The target is a bacterial dinitrogenase iron-molybdenum cofactor biosynthesis domain-containing protein.

Target sequence: MKIGLLCDALGYKLMGAENAGHVKIYTIEDGALHEEEVKRIGDTGKLDVLIGKTMSESVVNSVDADIYLLSGADWVIKALEGYVMGTENMKKYRR

Starting binder sequence: SPPPPPPLFESDEEIERYFRRLLAAAGIRDPDEIRRKMRNGFKIYEIKRREVEAMRREAAAAAAQ

In silico complex, binder last:
């Protein structure tokens, strides 16, 4: 499973679609979290999940993923924690 | 300017306590689920440590200019 998070160029700050140029990518294989890298939104390939503070039609059309919103988190790593641990209420974006 | 990086825990015991409290607050009580999530909690913490240390280095470099 590949998880992408909308972010700044360094992959630290969680961002909304209007400000994000990049996506931080993590994988879960056999229940274990692995791999991370930052890519431009257009270069992500297939993602299973995308998380951002906000979303736009342009970003929705550029990825084929389940999309979640988390407007209250400032950091990518906190959003990742909330998703992986199942400890955050995230709003699913309807396509 | 960006917000300050989050503080880091000093021991595995503090890390475990944090994640156990987080899971309990979310209503996650199944022992096997807790075990699996705890493993990922330590992996998430490892990533967080690396990122916070990188943020600290960038802040120190900026302050030295």
């Amino acid at each position: 499973m590949k998880i992408g998070l909308l972010c700044d160029a360094l992959g630290y700050k969680l961002m909304g679609a209007e400000n994000a140029g990049h996506v931080k990518i993590y994988t879960i294989e056999d229940g274990a979290l692995h791999e991370e890298e930052v890519k431009r939104i257009g270069d992500t390939g297939k993602l299973d999940v995308l998380i951002g503070k906000t979303m736009s039609e342009s970003v929705v059309n550029s990825v084929d993923a389940d999309i979640y919103l988390l407007s209250g988190a400032d950091w990518v790593i906190k959003a990742l924690e909330g998703y992986v641990m199942g400890t955050e209420n995230m709003k699913k974006y309807r396509r | 300017s960006p917000p300050p990086p989050p503080p880091l825990f000093e021991s595995d015991e503090e890390i475990e306590r944090y994640f156990r409290r987080l899971l309990a607050a979310a209503g996650i009580r199944d022992p096997d689920e807790i075990r699996r999530k705890m493993r990922n909690g330590f992996k998430i913490y490892e990533i967080k440590r690396r990122e916070v240390e990188a943020m600290r280095r960038e802040a120190a470099a900026a302050a030295a200019q």

All structures and outcomes here are predicted by computation, and none has been measured in an experiment.

## Round 1

What does N40Y do in the binder's second helix?

Result: The modelled interaction is about as strong as before. N40 hydrogen bonds to the backbone of target G31 and L33 and touches V84. Tyrosine loses the L33 bond but adds packing against target I28, G31 and A32, so gain and loss may cancel. The starting sequence remains the working design.

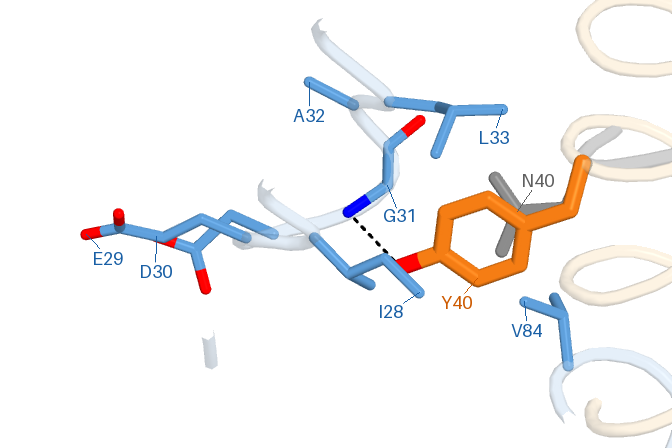
N40Y beside target I28, G31, A32, L33 and V84, with the old side chain gray, the new one orange and target residues blue. Throughout, dashed lines are the polar contacts of just the one model drawn; a bond that most other predictions lack is treated as absent in the text.

## Round 2

How does A59Y, late in the second helix, fare?

Result: Predicted affinity hardly moves, and the replacement is dropped. A59 has no steady partner, and tyrosine only grazes target W75, probably too lightly to matter.

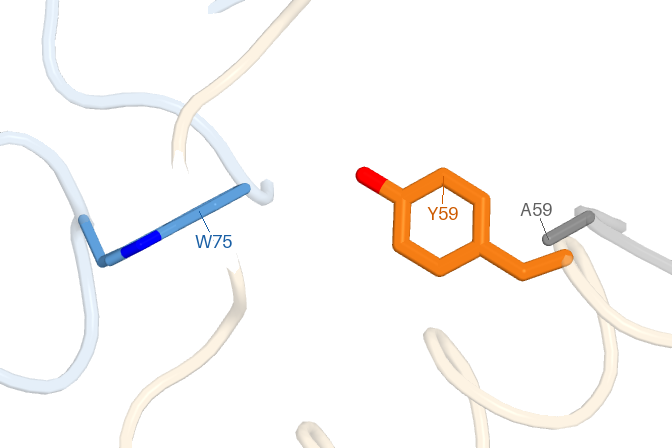
A59Y near target W75.

## Round 3

What happens with K37R+K48R, both in the second helix?

Result: The pair is predicted to stabilize the complex and enters the working design. R37 keeps lysine's hydrogen bond to the backbone of target M85, but loses the one to V84 and the packing on M85. Like K48, R48 rests on target I77 and forms a salt bridge with E81, though it also nears positively charged K78.

Elsewhere, binder P4 gains a backbone hydrogen bond to target W75 and binder P6 meets target K78, while binder Y18 and L22 stop packing on target E81. Neither arginine can be credited alone.

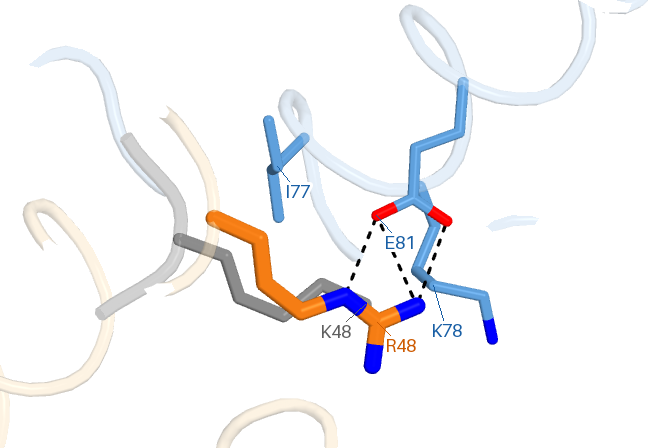
K48R with target I77, K78 and E81.

## Round 4

What is the effect of K43Q in the second helix?

Result: The modelled interaction gets stronger, so Q43 is kept. In the working design, K43 lies against target G31 and A32 and hydrogen bonds to the backbone of D30. Glutamine instead packs on target L33 and bonds to its backbone. A neutral amide, able to donate and accept hydrogen bonds, may suit this strand better.

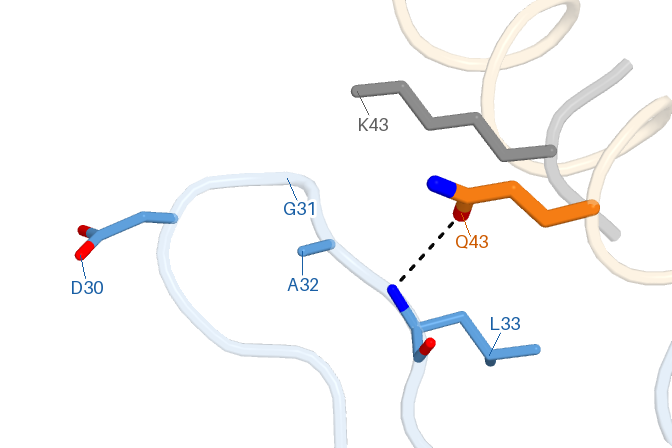
K43Q beside target D30, G31, A32 and L33.

## Round 5

What does N40Y do with R37, Q43 and R48 in place?

Result: It is expected to enhance affinity and joins the working design. The ring covers target I28, G31, A32 and V84, giving up asparagine's hydrogen bond to the G31 backbone. Binder Q43 picks up a bond to that backbone, and binder I44 gains packing on target L33. Unlike in round 1, asparagine has no L33 bond to lose, which may explain the different outcome.

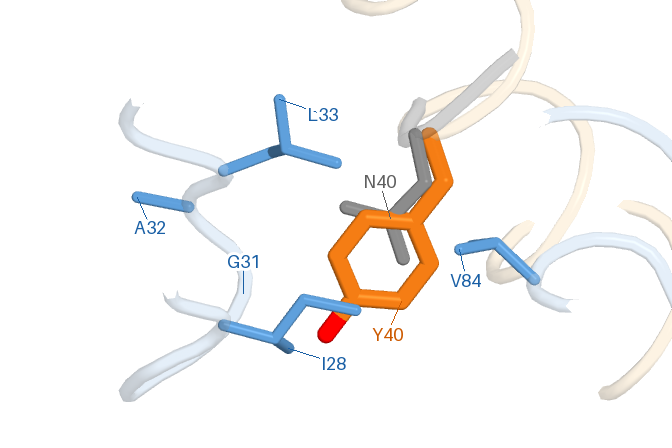
N40Y against target I28, G31, A32 and V84.

## Round 6

How does A26F+I44Q, one replacement in each helix, affect the complex?

Result: The pair is predicted to destabilize it severely and is discarded. Binder A26 had rested on target T87, and binder I44 on target L33, I77, L80, E81 and V84. The variant cannot be placed reliably, so its contacts are unknown. Phenylalanine may crowd T87, or polar glutamine may suit the largely hydrophobic patch poorly; the two effects cannot be separated.

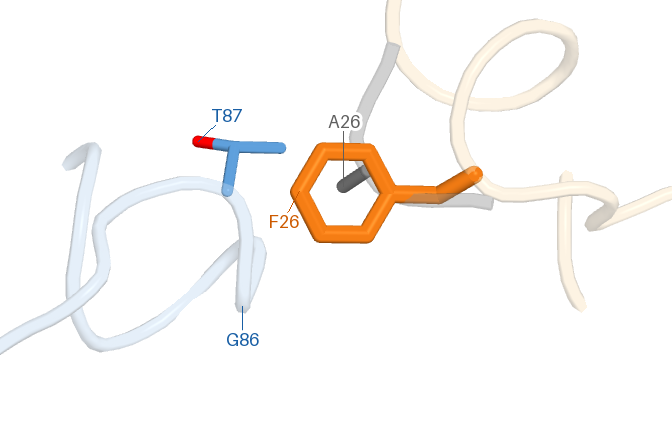
A26F near target G86 and T87, with the variant laid onto the earlier design's pose.

## Round 7

What follows from F42R in the second helix?

Result: Expected affinity is essentially unchanged, and F42 stays. Neither side chain makes steady contact with the target, which probably explains why such different chemistry is tolerated.

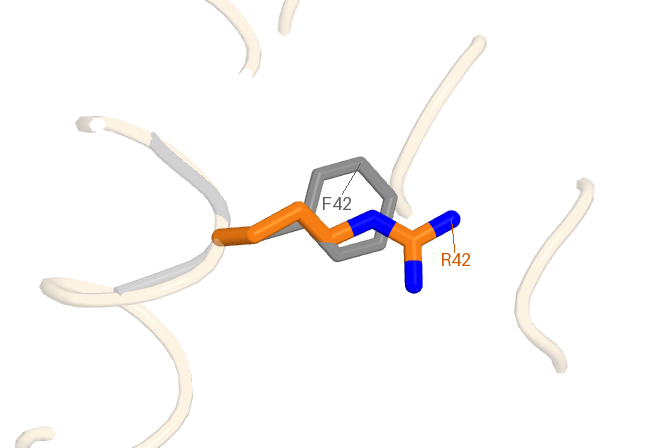
F42R, with no target residue close enough to draw.

## Round 8

What does P3L+E58I do, in the opening loop and second helix?

Result: The modelled interaction holds level, and neither replacement is kept. Leucine packs on target D74 and W75 as proline did. I58 just brushes target L10, where E58 had no steady contact, so little new surface seems to be buried.

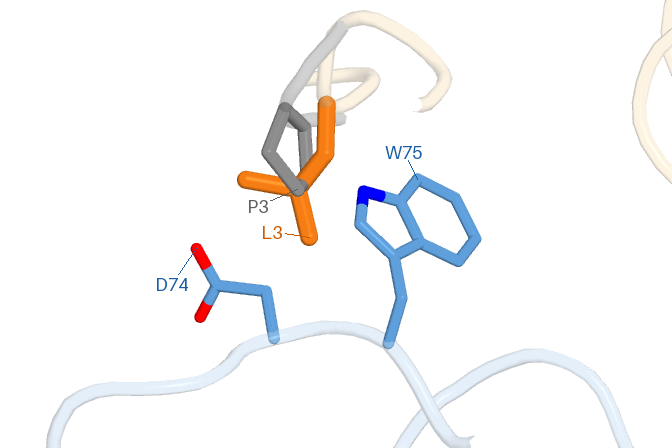
P3L with target D74 and W75.

## Round 9

How does the second helix respond to M55W?

Result: A large drop in affinity is expected, so M55 stays. Methionine packs against target Y12 and W75, whereas tryptophan barely reaches Y12 and loses W75. Its broad, rigid ring probably fits this site poorly, and small packing gains elsewhere do not compensate.

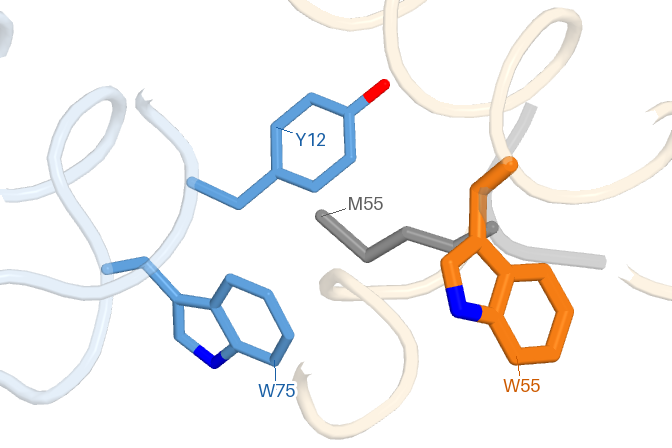
M55W near target Y12 and W75.

## Round 10

What about P3L alone?

Result: The predicted stability of the complex is much the same, and P3 remains. Both nonpolar side chains lie on target D74 and W75, suggesting that this contact does not depend on the proline ring.

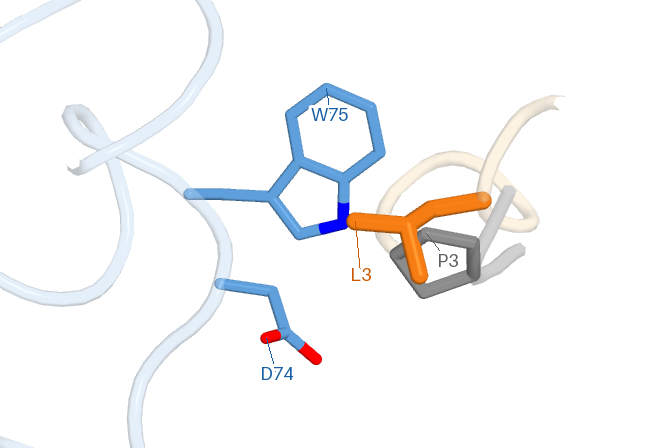
P3L beside target D74 and W75.

## Round 11

What does L23Y do in the first helix?

Result: The modelled interaction gets much weaker, and L23 is retained. Leucine packs on target M85, and tyrosine reaches both M85 and T87. However, binder I44 shifts toward target M85 and loses L33 and L80. The larger ring may disturb how the helices sit on the target.

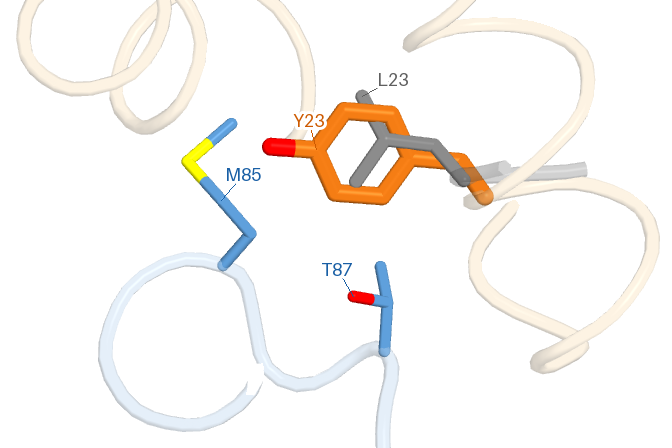
L23Y with target M85 and T87.

## Round 12

How does I28Q, in the loop between the binder's helices, fare?

Result: It is predicted to destabilize the complex greatly and is set aside. Binder I28 only skims target M85 and G86, and glutamine has no steady contact. Binder L22 also loses target T87. These small losses hardly explain the size of the effect; isoleucine may help hold the binder's own fold.

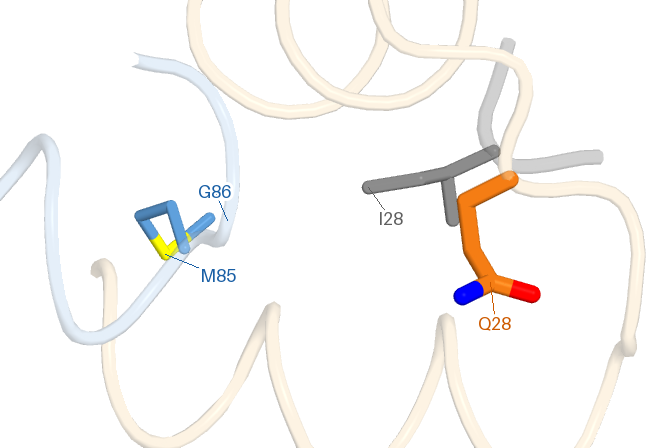
Binder I28Q near target M85 and G86.

## Round 13

What comes of P6N in the opening loop?

Result: The replacement is expected to reduce affinity sharply, so P6 stays. Proline packs on target W75 and K78, while asparagine only grazes K78. Binder P3 also loses target D74, and binder P4 its backbone hydrogen bond to target W75. Proline's rigidity probably keeps this stretch aligned.

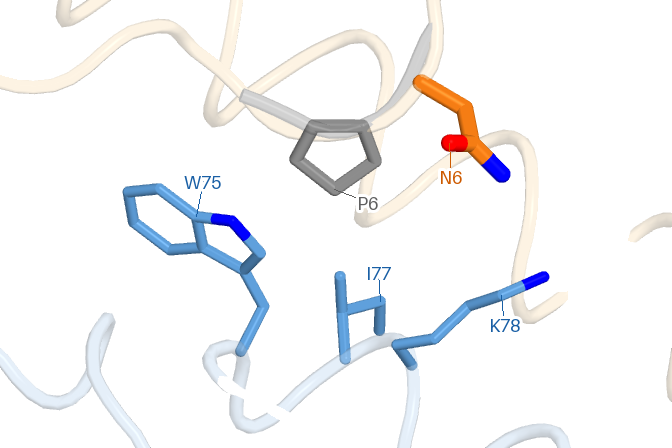
P6N near target W75, I77 and K78.

## Round 14

What does E51H do in the second helix?

Result: The modelled interaction shows no clear change, and E51 remains. Both residues pack on target Y12. Histidine replaces a like-charge approach to target E35 with a hydrogen bond, which looks favorable, but binder I44 loses target L80. The contacts do not clearly explain the lack of gain.

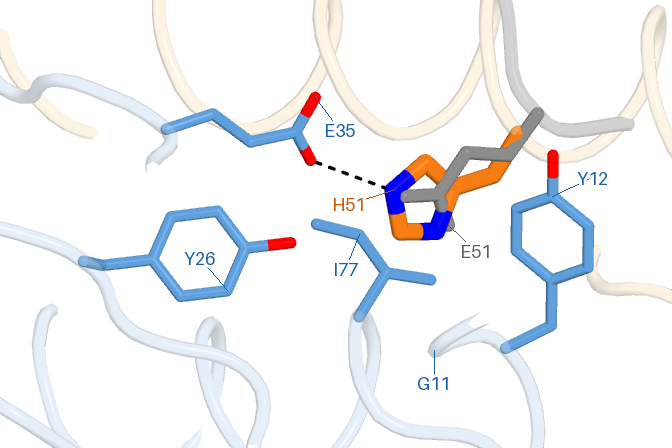
E51H with target Y12, Y26 and E35.

## Round 15

How does D32G in the second helix affect the complex?

Result: Its predicted stability is about the same, and D32 stays. Neither residue has a steady target contact, and the flexibility glycine brings appears tolerable here.

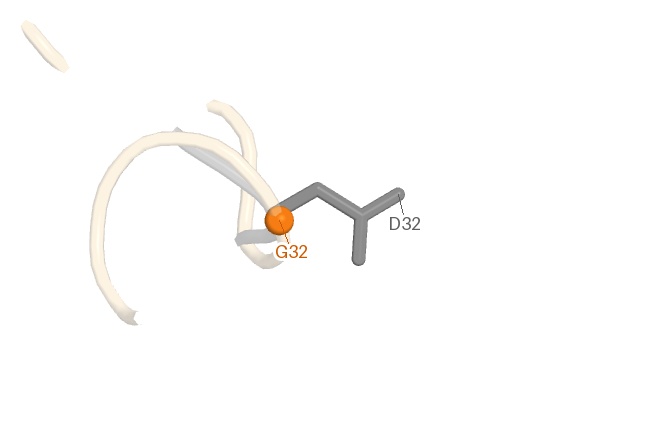
D32G, with no target residue near enough to draw.

## Round 16

What happens with M55I in the second helix?

Result: Expected affinity stays level, and the working design keeps M55. Isoleucine preserves packing on both target Y12 and W75. Taken with round 9, this suggests that the site suits a medium-sized hydrophobic side chain.

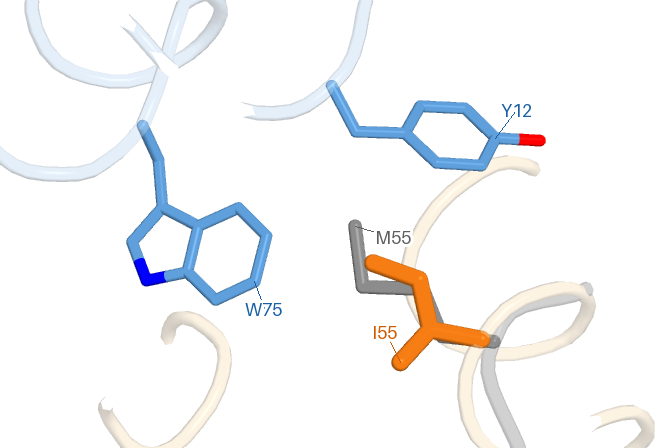
M55I against target Y12 and W75.

## Round 17

What does R37N do in the second helix?

Result: The modelled interaction is little altered, and R37 remains. Asparagine still packs on target M85, as arginine does in the working design, but lacks the hydrogen bond to its backbone. That bond and the positive charge both appear dispensable.

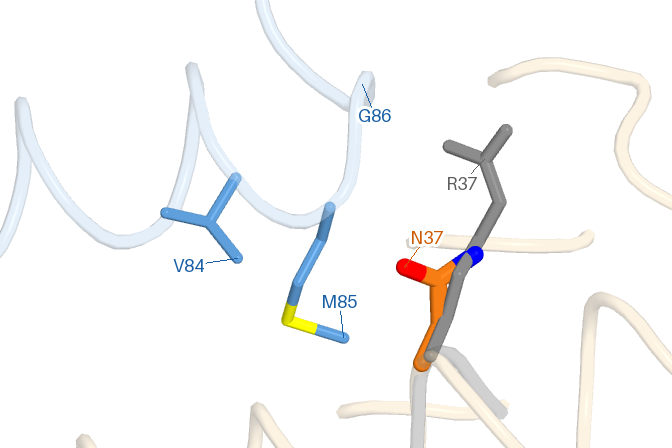
R37N beside target V84, M85 and G86.

## Round 18

How does F19V in the first helix fare?

Result: The modelled interaction gets weaker, so F19 is kept. Phenylalanine spans target E81 and M85, while valine reaches only M85. Binder L23 also loses target M85, and binder I44 loses target V84. The smaller side chain probably loosens the packing around this target helix.

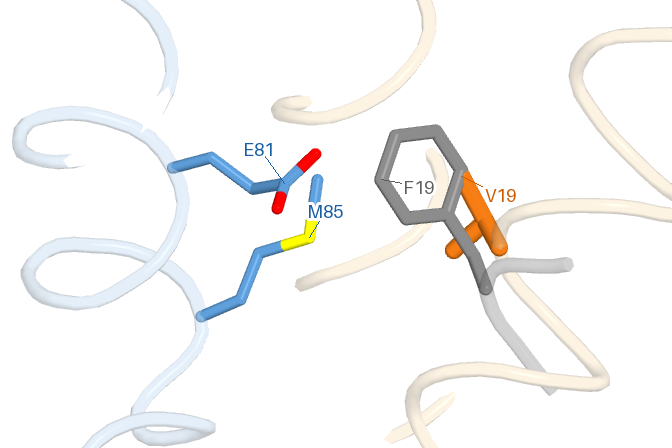
F19V with target E81 and M85.

## What the target wants

The best design carries K37R+N40Y+K43Q+K48R, and its modelled interaction is much stronger than that of the starting design, with a confidently predicted interface.

Final binder sequence: SPPPPPPLFESDEEIERYFRRLLAAAGIRDPDEIRRRMRYGFQIYEIRRREVEAMRREAAAAAAQ

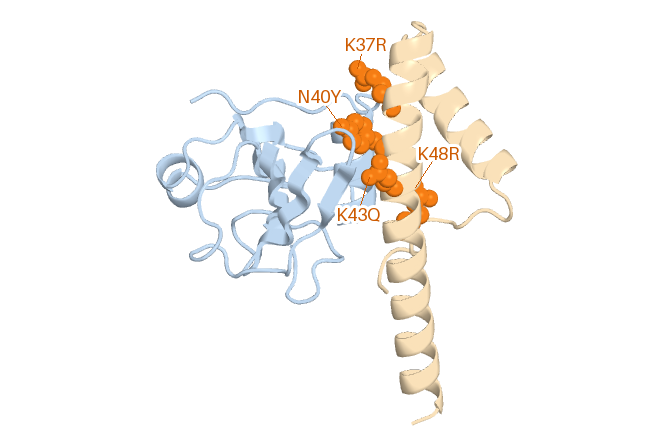
The final complex, with the target pale blue, the binder pale orange and side chains that differ from the start as orange spheres.

The predictions favor close hydrophobic packing around target I77, L80, E81, V84 and M85. On the binder, that means a large ring at 19, leucine at 23 and probably isoleucine at 44, which was changed only together with A26. Binder Y18 and R48 supply a hydrogen bond and a salt bridge to target E81, although neither was varied alone.

Along target G31 to L33, the predictions favor binder Q43 for backbone hydrogen bonds and Y40 for packing, with tyrosine helping only after the earlier replacements. Target W75 is best served by proline at binder position 6 and by methionine or isoleucine at 55, which also covers target Y12.

The models disfavor bulky rings at binder positions 23 and 55, valine at 19, polar amides at 6 and 28, and the pair A26F+I44Q. Binder positions 3, 32, 37, 42, 51, 58 and 59 tolerate the replacements tried, with no predicted gain beyond the paired K37R+K48R.